# Changing an antibody Fv against LptC

The target is the LPS export ABC transporter periplasmic protein LptC from Cytophagales.

Target sequence: MWGCAREEKKPFQRYEGPQEEIFDVGVKYSEKGKVNVEMTTPVQLRYLNGDKVFPDSVNIVFYDSLGTQITTVRSDSGRYDNAKNIYVVTGNVIVVSILKQEYLYTSELNWNPVTRKVYNDKPNRIVRKRTSDVINGTGLDARQDFSEMSLRKVTGIVTMQ

Starting Fv, numbered sequentially along each chain: VH: QVQLVESGGGSVQPGRSLRLSCEASGFIFFIEDMHWVRQPPGKGLEWVSSIRFLDGSTAYADSVKGRFTISRDNARNSLYLQMNSLRLEDTAFYYCAKPKFPSKKPDLRLQYWGQGTLVTVSS VL: QSVLTQPPSASGTPGQRVTISCSGSSSNIGSYYVYWYQQLPGTAPKLLIYRNNRRPSGVPDRFSGSRSGTSASLAISGLRSEDEADYYCAAQDSSLGGKLVFGTGTKVTVL

Here is the predicted structure of the unmutated complex.
Amino acid sequence: MWGCAREEKKPFQRYEGPQEEIFDVGVKYSEKGKVNVEMTTPVQLRYLNGDKVFPDSVNIVFYDSLGTQITTVRSDSGRYDNAKNIYVVTGNVIVVSILKQEYLYTSELNWNPVTRKVYNDKPNRIVRKRTSDVINGTGLDARQDFSEMSLRKVTGIVTMQ
Amino acid sequence: QVQLVESGGGSVQPGRSLRLSCEASGFIFFIEDMHWVRQPPGKGLEWVSSIRFLDGSTAYADSVKGRFTISRDNARNSLYLQMNSLRLEDTAFYYCAKPKFPSKKPDLRLQYWGQGTLVTVSS
Amino acid sequence: QSVLTQPPSASGTPGQRVTISCSGSSSNIGSYYVYWYQQLPGTAPKLLIYRNNRRPSGVPDRFSGSRSGTSASLAISGLRSEDEADYYCAAQDSSLGGKLVFGTGTKVTVL
């Protein structure tokens, strides 16, 4: 838009269009009667097999038991694989762990709301504001609230001064 | 709980400069696109300027291009508008505004607005 | 000059339906989504309608939007005294590089 061409990215559809378009979608996941995860997106395309595509942004908020936001995730787009019950968020993925003051940058995250795990096989860049550490690594395994997180292959650690 | 608070307005003579500030709270500022919109007293709304979080790119209305500069300080959760070479027609309330979602495509659904700060340019 | 043109005023009595037109061109309303903003006296604008006809959470369903060709319309059914405000349409405009353009504004008076 400012500086970009007018053309919008079209929905992902080949040979079969979506069955439904829904705008301003919210999905809430609850445990013991309290919302612990909220996912929002401006546009959802639902397909016949139950798969979903989110061609516009995806925003996810994780809450603690008191209703306090503890972690947020944003991406440029995403999808839901109905057969696997997995969300995949893609493009400029940014995770903010509010209490840890940690930021994670990557190209893709997989989120399974049933197992409450987040993972990828992509390069990850972690910025720790408290120590000014920048950690690069490939392959991420985490709990959905990012209380536990590991990189399978650390490829670099730098302390910024 | 989203709050946007503008400041820095005032009365100045033509040709002078002012710097407007917008202090943000209640959301994660560094991942948000931010906008300035103005409204001359008793008149309509006019978009002024925008800044993208993804690449830092900026855009300006033709009426202010070359005179106004939008910038941000993510450490202070602050958005700025430097207004140089002010003209009578720049007299307006200036609002900062943002969309609901941080998006790859510019999202011009300006859901959240500040209260505005008045800039008066008169001789 | 790319301008979204609205009538300067509209009025009705409580309970009536009021409509506000927004006339544009193929470079704006004909190609881009339409937004509507409500501005109560002495306050900042509030987003009322996006994507031509969608309401943000918290906006009553008596507000509705539509788009046809290069024109858009906002309807307020069941008019209430608190609806007395200025209303602005908005859209991007390709002749301005996709920049946002607001309409000229309509003052709604509740009689």
């Amino acid at each position: 838009m400012w500086g970009c061409a007018r053309e919008e990215k079209k929905p992902f559809q080949r040979y079969e269009g979506p069955q439904e378009e829904i705008f301003d979608v919210g999905v809430k996941y609850s445990e013991k009667g309290k919302v612990n995860v909220e996912m929002t997106t401006p546009v959802q395309l639902r397909y016949l097999n139950g798969d979903k595509v989110f061609p516009d942004s995806v925003n996810i908020v994780f809450y603690d038991s008191l209703g306090t936001q503890i972690t947020t995730v944003r991406s440029d787009s995403g999808r839901y694989d109905n057969a696997k019950n997995i969300y995949v968020v893609t493009g400029n993925v940014i995770v903010v762990s509010i209490l840890k003051q940690e930021y994670l940058y990557t190209s893709e995250l997989n989120w399974n709301p049933v197992t409450r795990k987040v993972y990828n096989d992509k390069p990850n860049r972690i910025v720790r504001k408290r120590t000014s550490d920048v950690i690069n690594g490939t392959g991420l395994d985490a709990r959905q609230d990012f209380s536990e997180m590991s990189l399978r292959k650390v490829t670099g650690i730098v302390t910024m001064q | 709980q989203v709050q946007l608070v503008e400041s820095g307005g005032g009365s100045v003579q033509p040709g002078r400069s002012l710097r407007l500030s917008c202090e943000a709270s209640g959301f994660i500022f560094f991942i948000e696109d931010m906008h300035w919109v103005r409204q001359p007293p008793g008149k309509g709304l006019e978009w002024v300027s925008s800044i993208r979080f993804l690449d830092g790119s900026t855009a300006y209305a033709d009426s202010v291009k070359g005179r106004f500069t939008i910038s941000r300080d993510n450490a202070r959760n602050s958005l700025y508008l430097q207004m140089n070479s002010l003209r009578l027609e720049d007299t307006a309330f200036y609002y900062c505004a943002k969309p609901k979602f941080p998006s790859k495509k510019p999202d011009l659904r300006l859901q959240y607005w500040g209260q505005g700060t008045l800039v008066t340019v008169s001789s | 000059q790319s301008v979204l043109t609205q009538p300067p005023s509209a009025s009705g009595t409580p309970g009536q339906r009021v409509t506000i037109s927004c006339s544009g061109s193929s470079s704006n309303i004909g190609s881009y989504y339409v937004y509507w903003y409500q501005q109560l006296p002495g306050t900042a604008p509030k987003l009322l309608i996006y994507r031509n006809n969608r309401r943000p959470s918290g906006v009553p369903d008596r507000f509705s939007g539509s788009r046809s060709g290069t024109s858009a319309s906002l309807a307020i059914s069941g008019l209430r005294s608190e609806d007395e405000a200025d209303y602005y349409c908005a859209a991007q405009d390709s002749s301005l590089g996709g920049k946002l353009v607001f309409g000229t504004g309509t003052k709604v008076t509740v009689l």

All structures and effects on binding here are a model's predictions, not measurements.

## Heavy-chain Phe30Tyr + light-chain Gln92Val

Heavy-chain Phe30, in CDR-H1, rests against the target's Ile94, Val96 and Tyr103, while light-chain Gln92 has no consistent partner. The mutant scores below the baseline. Val92 reaches target Cys4, but Tyr30 loses Val96, and heavy-chain Ile28 and Ile31 also lose contacts there. A hydroxyl may suit this greasy patch poorly, though either change could be responsible.

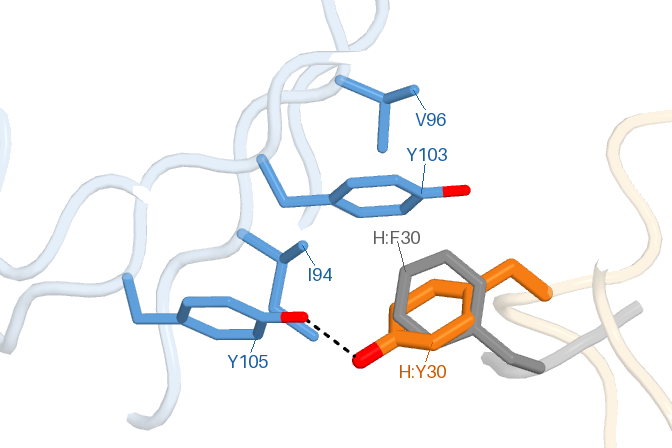
Heavy-chain Phe30Tyr beside target Ile94, Val96 and Tyr103, with the old side chain gray, the new one orange and target residues blue. Dashes in these pictures mark polar contacts in a single prediction; the text follows the consensus of the predictions, so the two can differ.

## Heavy-chain Asp107Tyr

Asp107, in CDR-H3, makes no lasting contact with the target. The mutant is predicted to bind better and becomes the baseline. Tyr107 lies against target Ala5 and Asp56, and heavy-chain Lys100 gains a salt bridge to target Asp24. The ring probably helps by adding contact surface while removing a negative charge near Asp56.

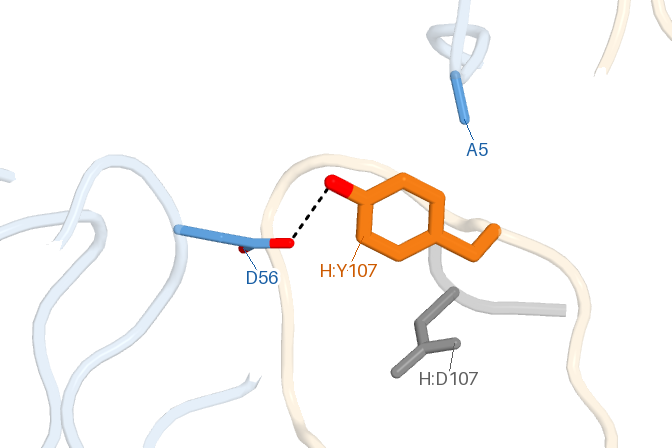
Heavy-chain Asp107Tyr with target Ala5 and Asp56.

## Heavy-chain Asp33Asn + Pro106Gly

Asp33, in CDR-H1, has no regular target partner, while Pro106, in CDR-H3, touches target Trp2 and Gly3. The modelled interaction gets stronger, and both changes are kept. Neither new residue holds a contact, but heavy-chain Lys104 forms a salt bridge with target Asp76. Glycine may let the loop settle, or losing a charge may help; the pair cannot be separated.

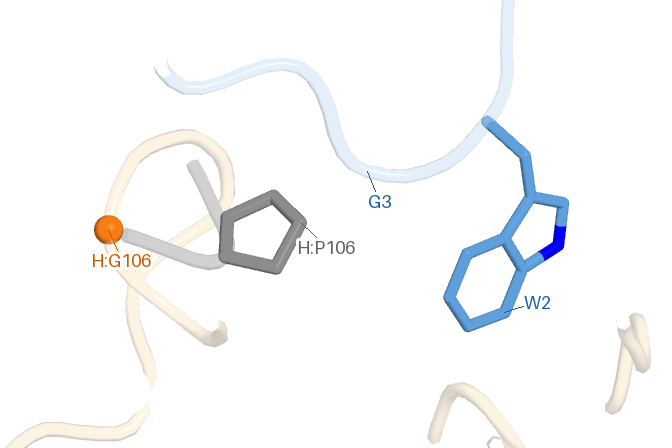
Heavy-chain Pro106Gly with target Trp2 and Gly3.

## Heavy-chain Ile28Thr + Lys105Tyr

Ile28, in CDR-H1, leans on target Val96, and Lys105, in CDR-H3, brushes target Ala5, Glu8 and Asp56. This mutant is expected to be a weaker binder. Thr28 only grazes target Thr72 and Val96, and Tyr105 makes similarly faint contacts. The cost could come from losing hydrophobic contact, a positive charge near acidic residues, or both.

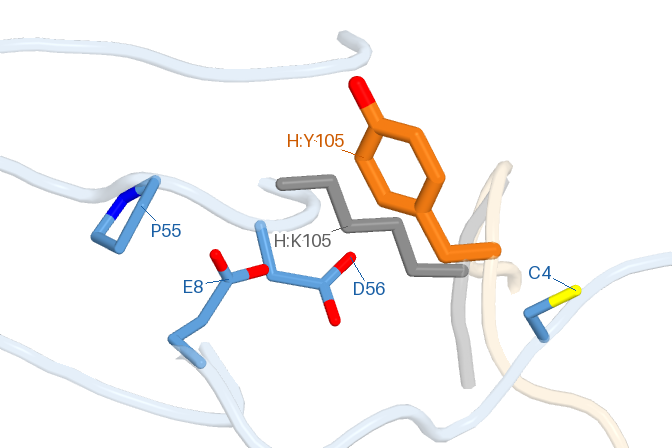
Heavy-chain Lys105Tyr with target Glu8, Pro55 and Asp56.

## Light-chain Arg54Lys

Arg54, in CDR-L2, lies against target Phe23. The mutant scores level with the baseline and is not kept. Lys54 touches the same ring, suggesting that this contact does not need arginine's guanidinium group.

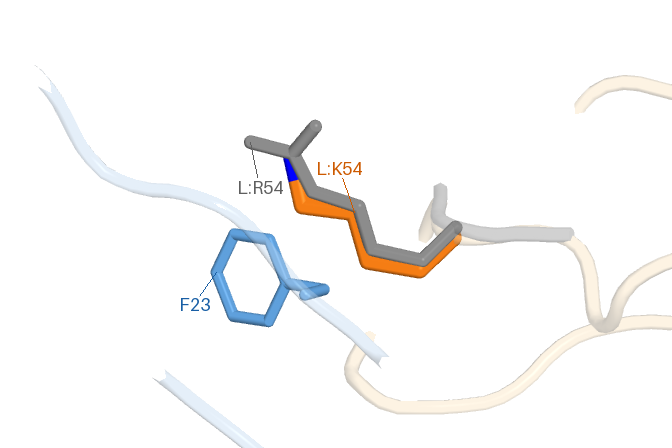
Light-chain Arg54Lys with target Phe23.

## Heavy-chain Gly106Ala + light-chain Tyr33Arg

Heavy-chain Gly106 has no stable contact. Light-chain Tyr33, in CDR-L1, touches target Glu7 and hydrogen-bonds to the backbone of Glu8. Predicted binding is about the same, so the baseline stands. Ala106 skims target Asp56, and Arg33 finds no partner despite the nearby glutamates. The tyrosine's contacts seem dispensable, unless the two changes offset each other.

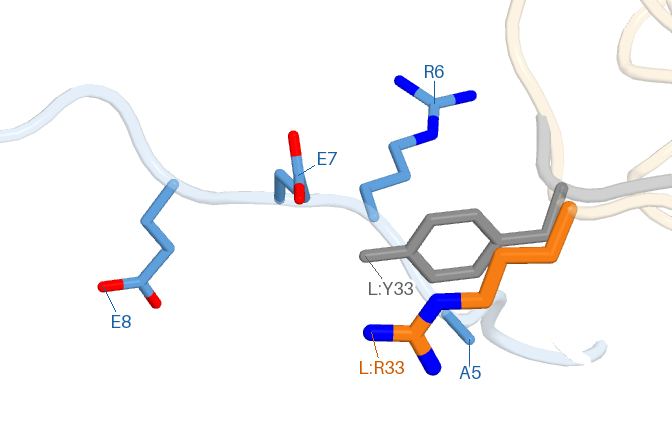
Light-chain Tyr33Arg with target Ala5, Arg6, Glu7 and Glu8.

## Light-chain Tyr32Lys

Tyr32, in CDR-L1, sits against target Arg6 and hydrogen-bonds to it. The modelled interaction is essentially unchanged, and the baseline stays. Lys32 holds no contact, and the Fv sits differently on the target. The Arg6 contact may contribute little, though the movement blurs that reading.

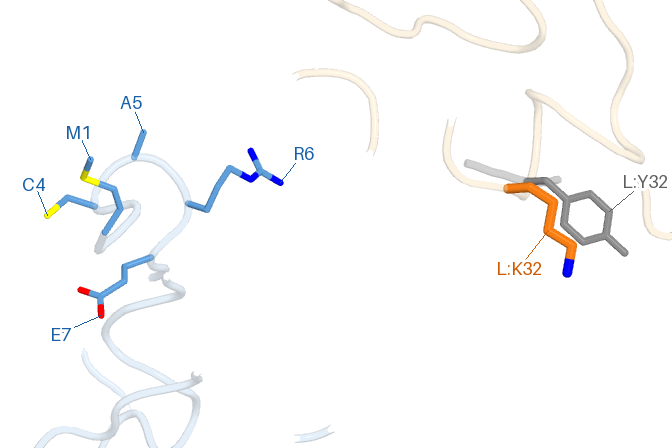
Light-chain Tyr32Lys with target Ala5, Arg6 and Glu7.

## Heavy-chain Phe30Pro + Tyr107Asp

Phe30 covers target Ile94, Val96 and Tyr103, and in this baseline Tyr107 touches target Gly3. The mutant scores far below the baseline. Pro30 keeps only Tyr103, and Asp107 contacts nothing consistently. Undoing the earlier gain at 107 probably accounts for part of the drop, and proline may also distort CDR-H1.

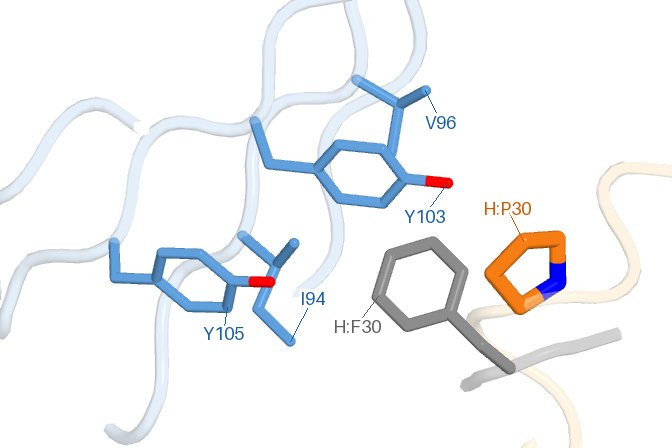
Heavy-chain Phe30Pro with target Ile94, Val96 and Tyr103.

## Heavy-chain Phe30Met

Here Phe30, with the same three partners, changes alone. The mutant is predicted to bind about as well as the baseline, which is retained. Met30 touches only target Tyr103, so a flexible hydrophobic side chain seems sufficient. Lost contact between this position and Ile94 or Val96 is therefore unlikely to explain the tyrosine and proline mutants by itself.

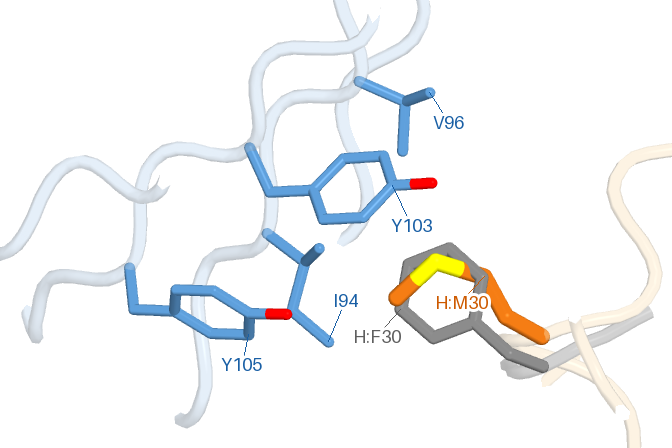
Heavy-chain Phe30Met with target Ile94, Val96 and Tyr103.

## Heavy-chain Leu108Ala

Leu108, in CDR-H3, has no persistent contact with the target. The mutant scores on a par with the baseline and is set aside. Ala108 has no partner either, although the binding orientation moves. Leucine's bulk appears unnecessary here.

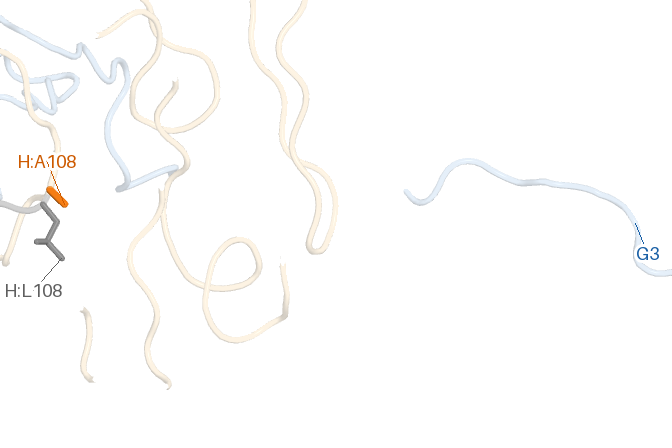
Heavy-chain Leu108Ala near target Gly3.

## Light-chain Tyr32Gly

This change removes the side chain that touches and hydrogen-bonds to target Arg6. Expected binding hardly differs, and Tyr32 stays. As with lysine, the contact disappears and the Fv repositions. Two very different replacements now suggest that the interface can manage without this tyrosine.

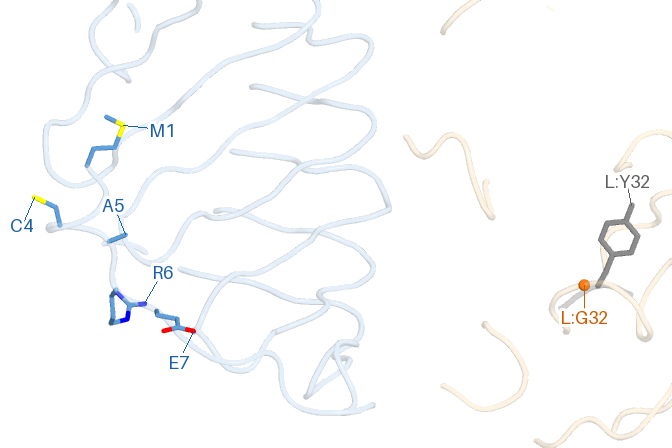
Light-chain Tyr32Gly with target Ala5, Arg6 and Glu7.

## Heavy-chain Phe101Val

Phe101, in CDR-H3, spans target Asp24, Thr40, Thr41 and Pro42. The modelled interaction gets much weaker. Val101 reaches only Thr41 and Pro42. The heavy chain also loses the Lys100 salt bridge to target Asp24, the Pro102 backbone hydrogen bond to target Arg74, and the Ile31 contact with target Ile94. Valine is probably too short to fill this site and hold the loop in place.

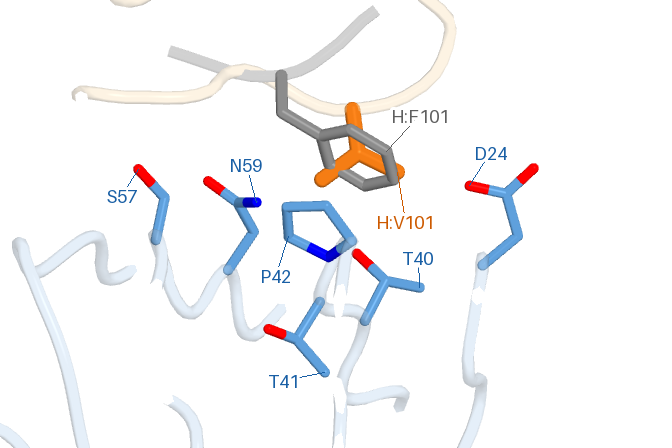
Heavy-chain Phe101Val with target Asp24, Thr40, Thr41 and Pro42.

## Heavy-chain Gln111Asp + light-chain Arg54Gln

Heavy-chain Gln111, in CDR-H3, has no settled partner, and light-chain Arg54 touches target Phe23. The mutant scores above the baseline, and both changes carry forward. Gln54 keeps the Phe23 contact, and heavy-chain Lys105 gains one with target Asp56. Yet Asp111 puts a negative charge near target Asp24, and the Lys100 salt bridge disappears. These contacts do not explain the gain, and neither change can be credited alone.

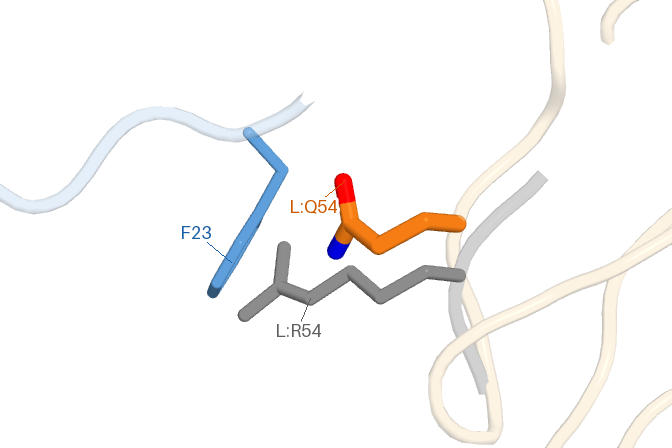
Light-chain Arg54Gln with target Phe23.

## Heavy-chain Gly106Phe

Gly106 now has glancing contact with target Trp2 and Ala5. The mutant is predicted to bind worse. Phe106 finds no partner, while neighbouring Lys105 loses its contact with target Asp56 and its hydrogen bond to the backbone of target Pro55. A bulky residue likely disturbs a loop shape that glycine allows.

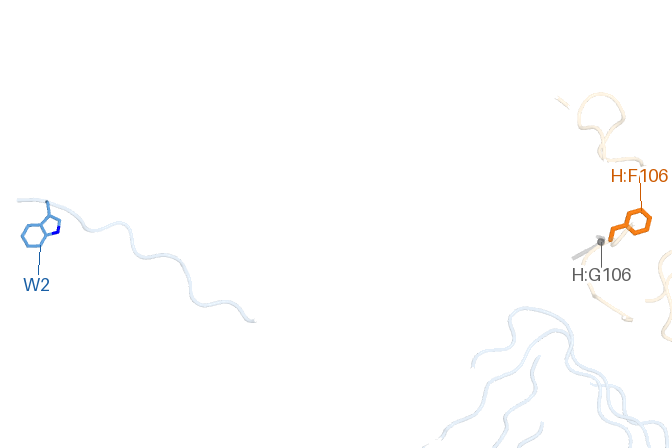
Heavy-chain Gly106Phe near target Trp2.

## Heavy-chain Phe101Met

Phe101 still rests on target Asp24, Thr40, Thr41 and Pro42. The mutant is expected to be a weaker binder. Met101 reaches all of them, but heavy-chain Pro102 loses target Asn59 and Arg74, and heavy-chain Ile31 loses target Ile94. As with valine, new backbone hydrogen bonding at heavy-chain Lys104 does not compensate. The flat, rigid ring seems to position the loop in a way that reach alone cannot.

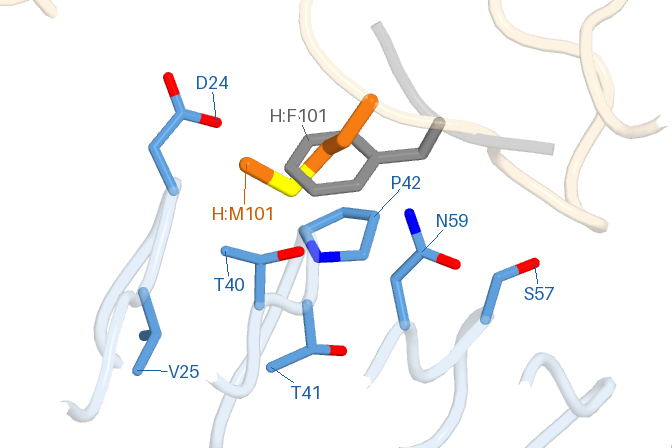
Heavy-chain Phe101Met with target Asp24, Thr40, Thr41 and Pro42.

## The final design

The best design carries heavy-chain Asp33Asn + Pro106Gly + Asp107Tyr + Gln111Asp and light-chain Arg54Gln. It scores far above the start, and its interface is predicted with confidence.

Final sequence: VH: QVQLVESGGGSVQPGRSLRLSCEASGFIFFIENMHWVRQPPGKGLEWVSSIRFLDGSTAYADSVKGRFTISRDNARNSLYLQMNSLRLEDTAFYYCAKPKFPSKKGYLRLDYWGQGTLVTVSS VL: QSVLTQPPSASGTPGQRVTISCSGSSSNIGSYYVYWYQQLPGTAPKLLIYRNNQRPSGVPDRFSGSRSGTSASLAISGLRSEDEADYYCAAQDSSLGGKLVFGTGTKVTVL

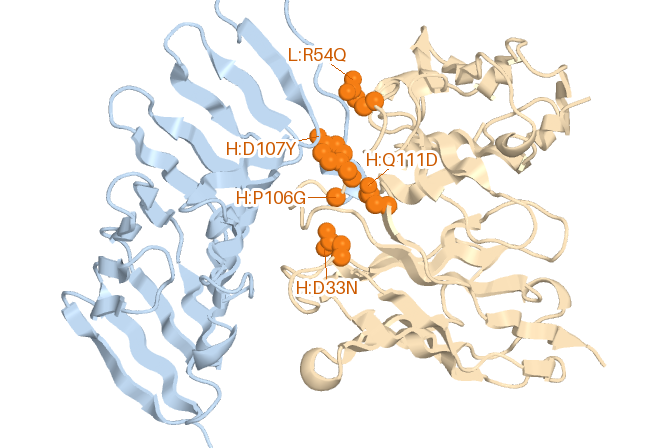
The final complex, with the target pale blue, the binder pale orange and side chains that differ from the start as orange spheres.

## What this target wants

The predictions favor phenylalanine at heavy-chain 101, across target Asp24, Thr40, Thr41 and Pro42, and tyrosine over aspartate at heavy-chain 107, near target Ala5. They also favor a small residue at heavy-chain 106. Heavy-chain 30, facing the patch around target Tyr103, accepts phenylalanine or methionine.

On weaker evidence from paired changes, they favor keeping heavy-chain Ile28 against target Val96 and Lys105 near target Asp56. Heavy-chain His35, Ser50, Arg52 and Ala59 surround target Trp2, and Lys104 and Arg109 pair with target Asp76 and Asp24, but these positions are untested. Light-chain 32 and 54 and heavy-chain 108 appear tolerant.

In the heavy chain, the predictions argue against valine or methionine at 101, a bulky ring at 106, aspartate at 107 and, less certainly, proline or tyrosine at 30.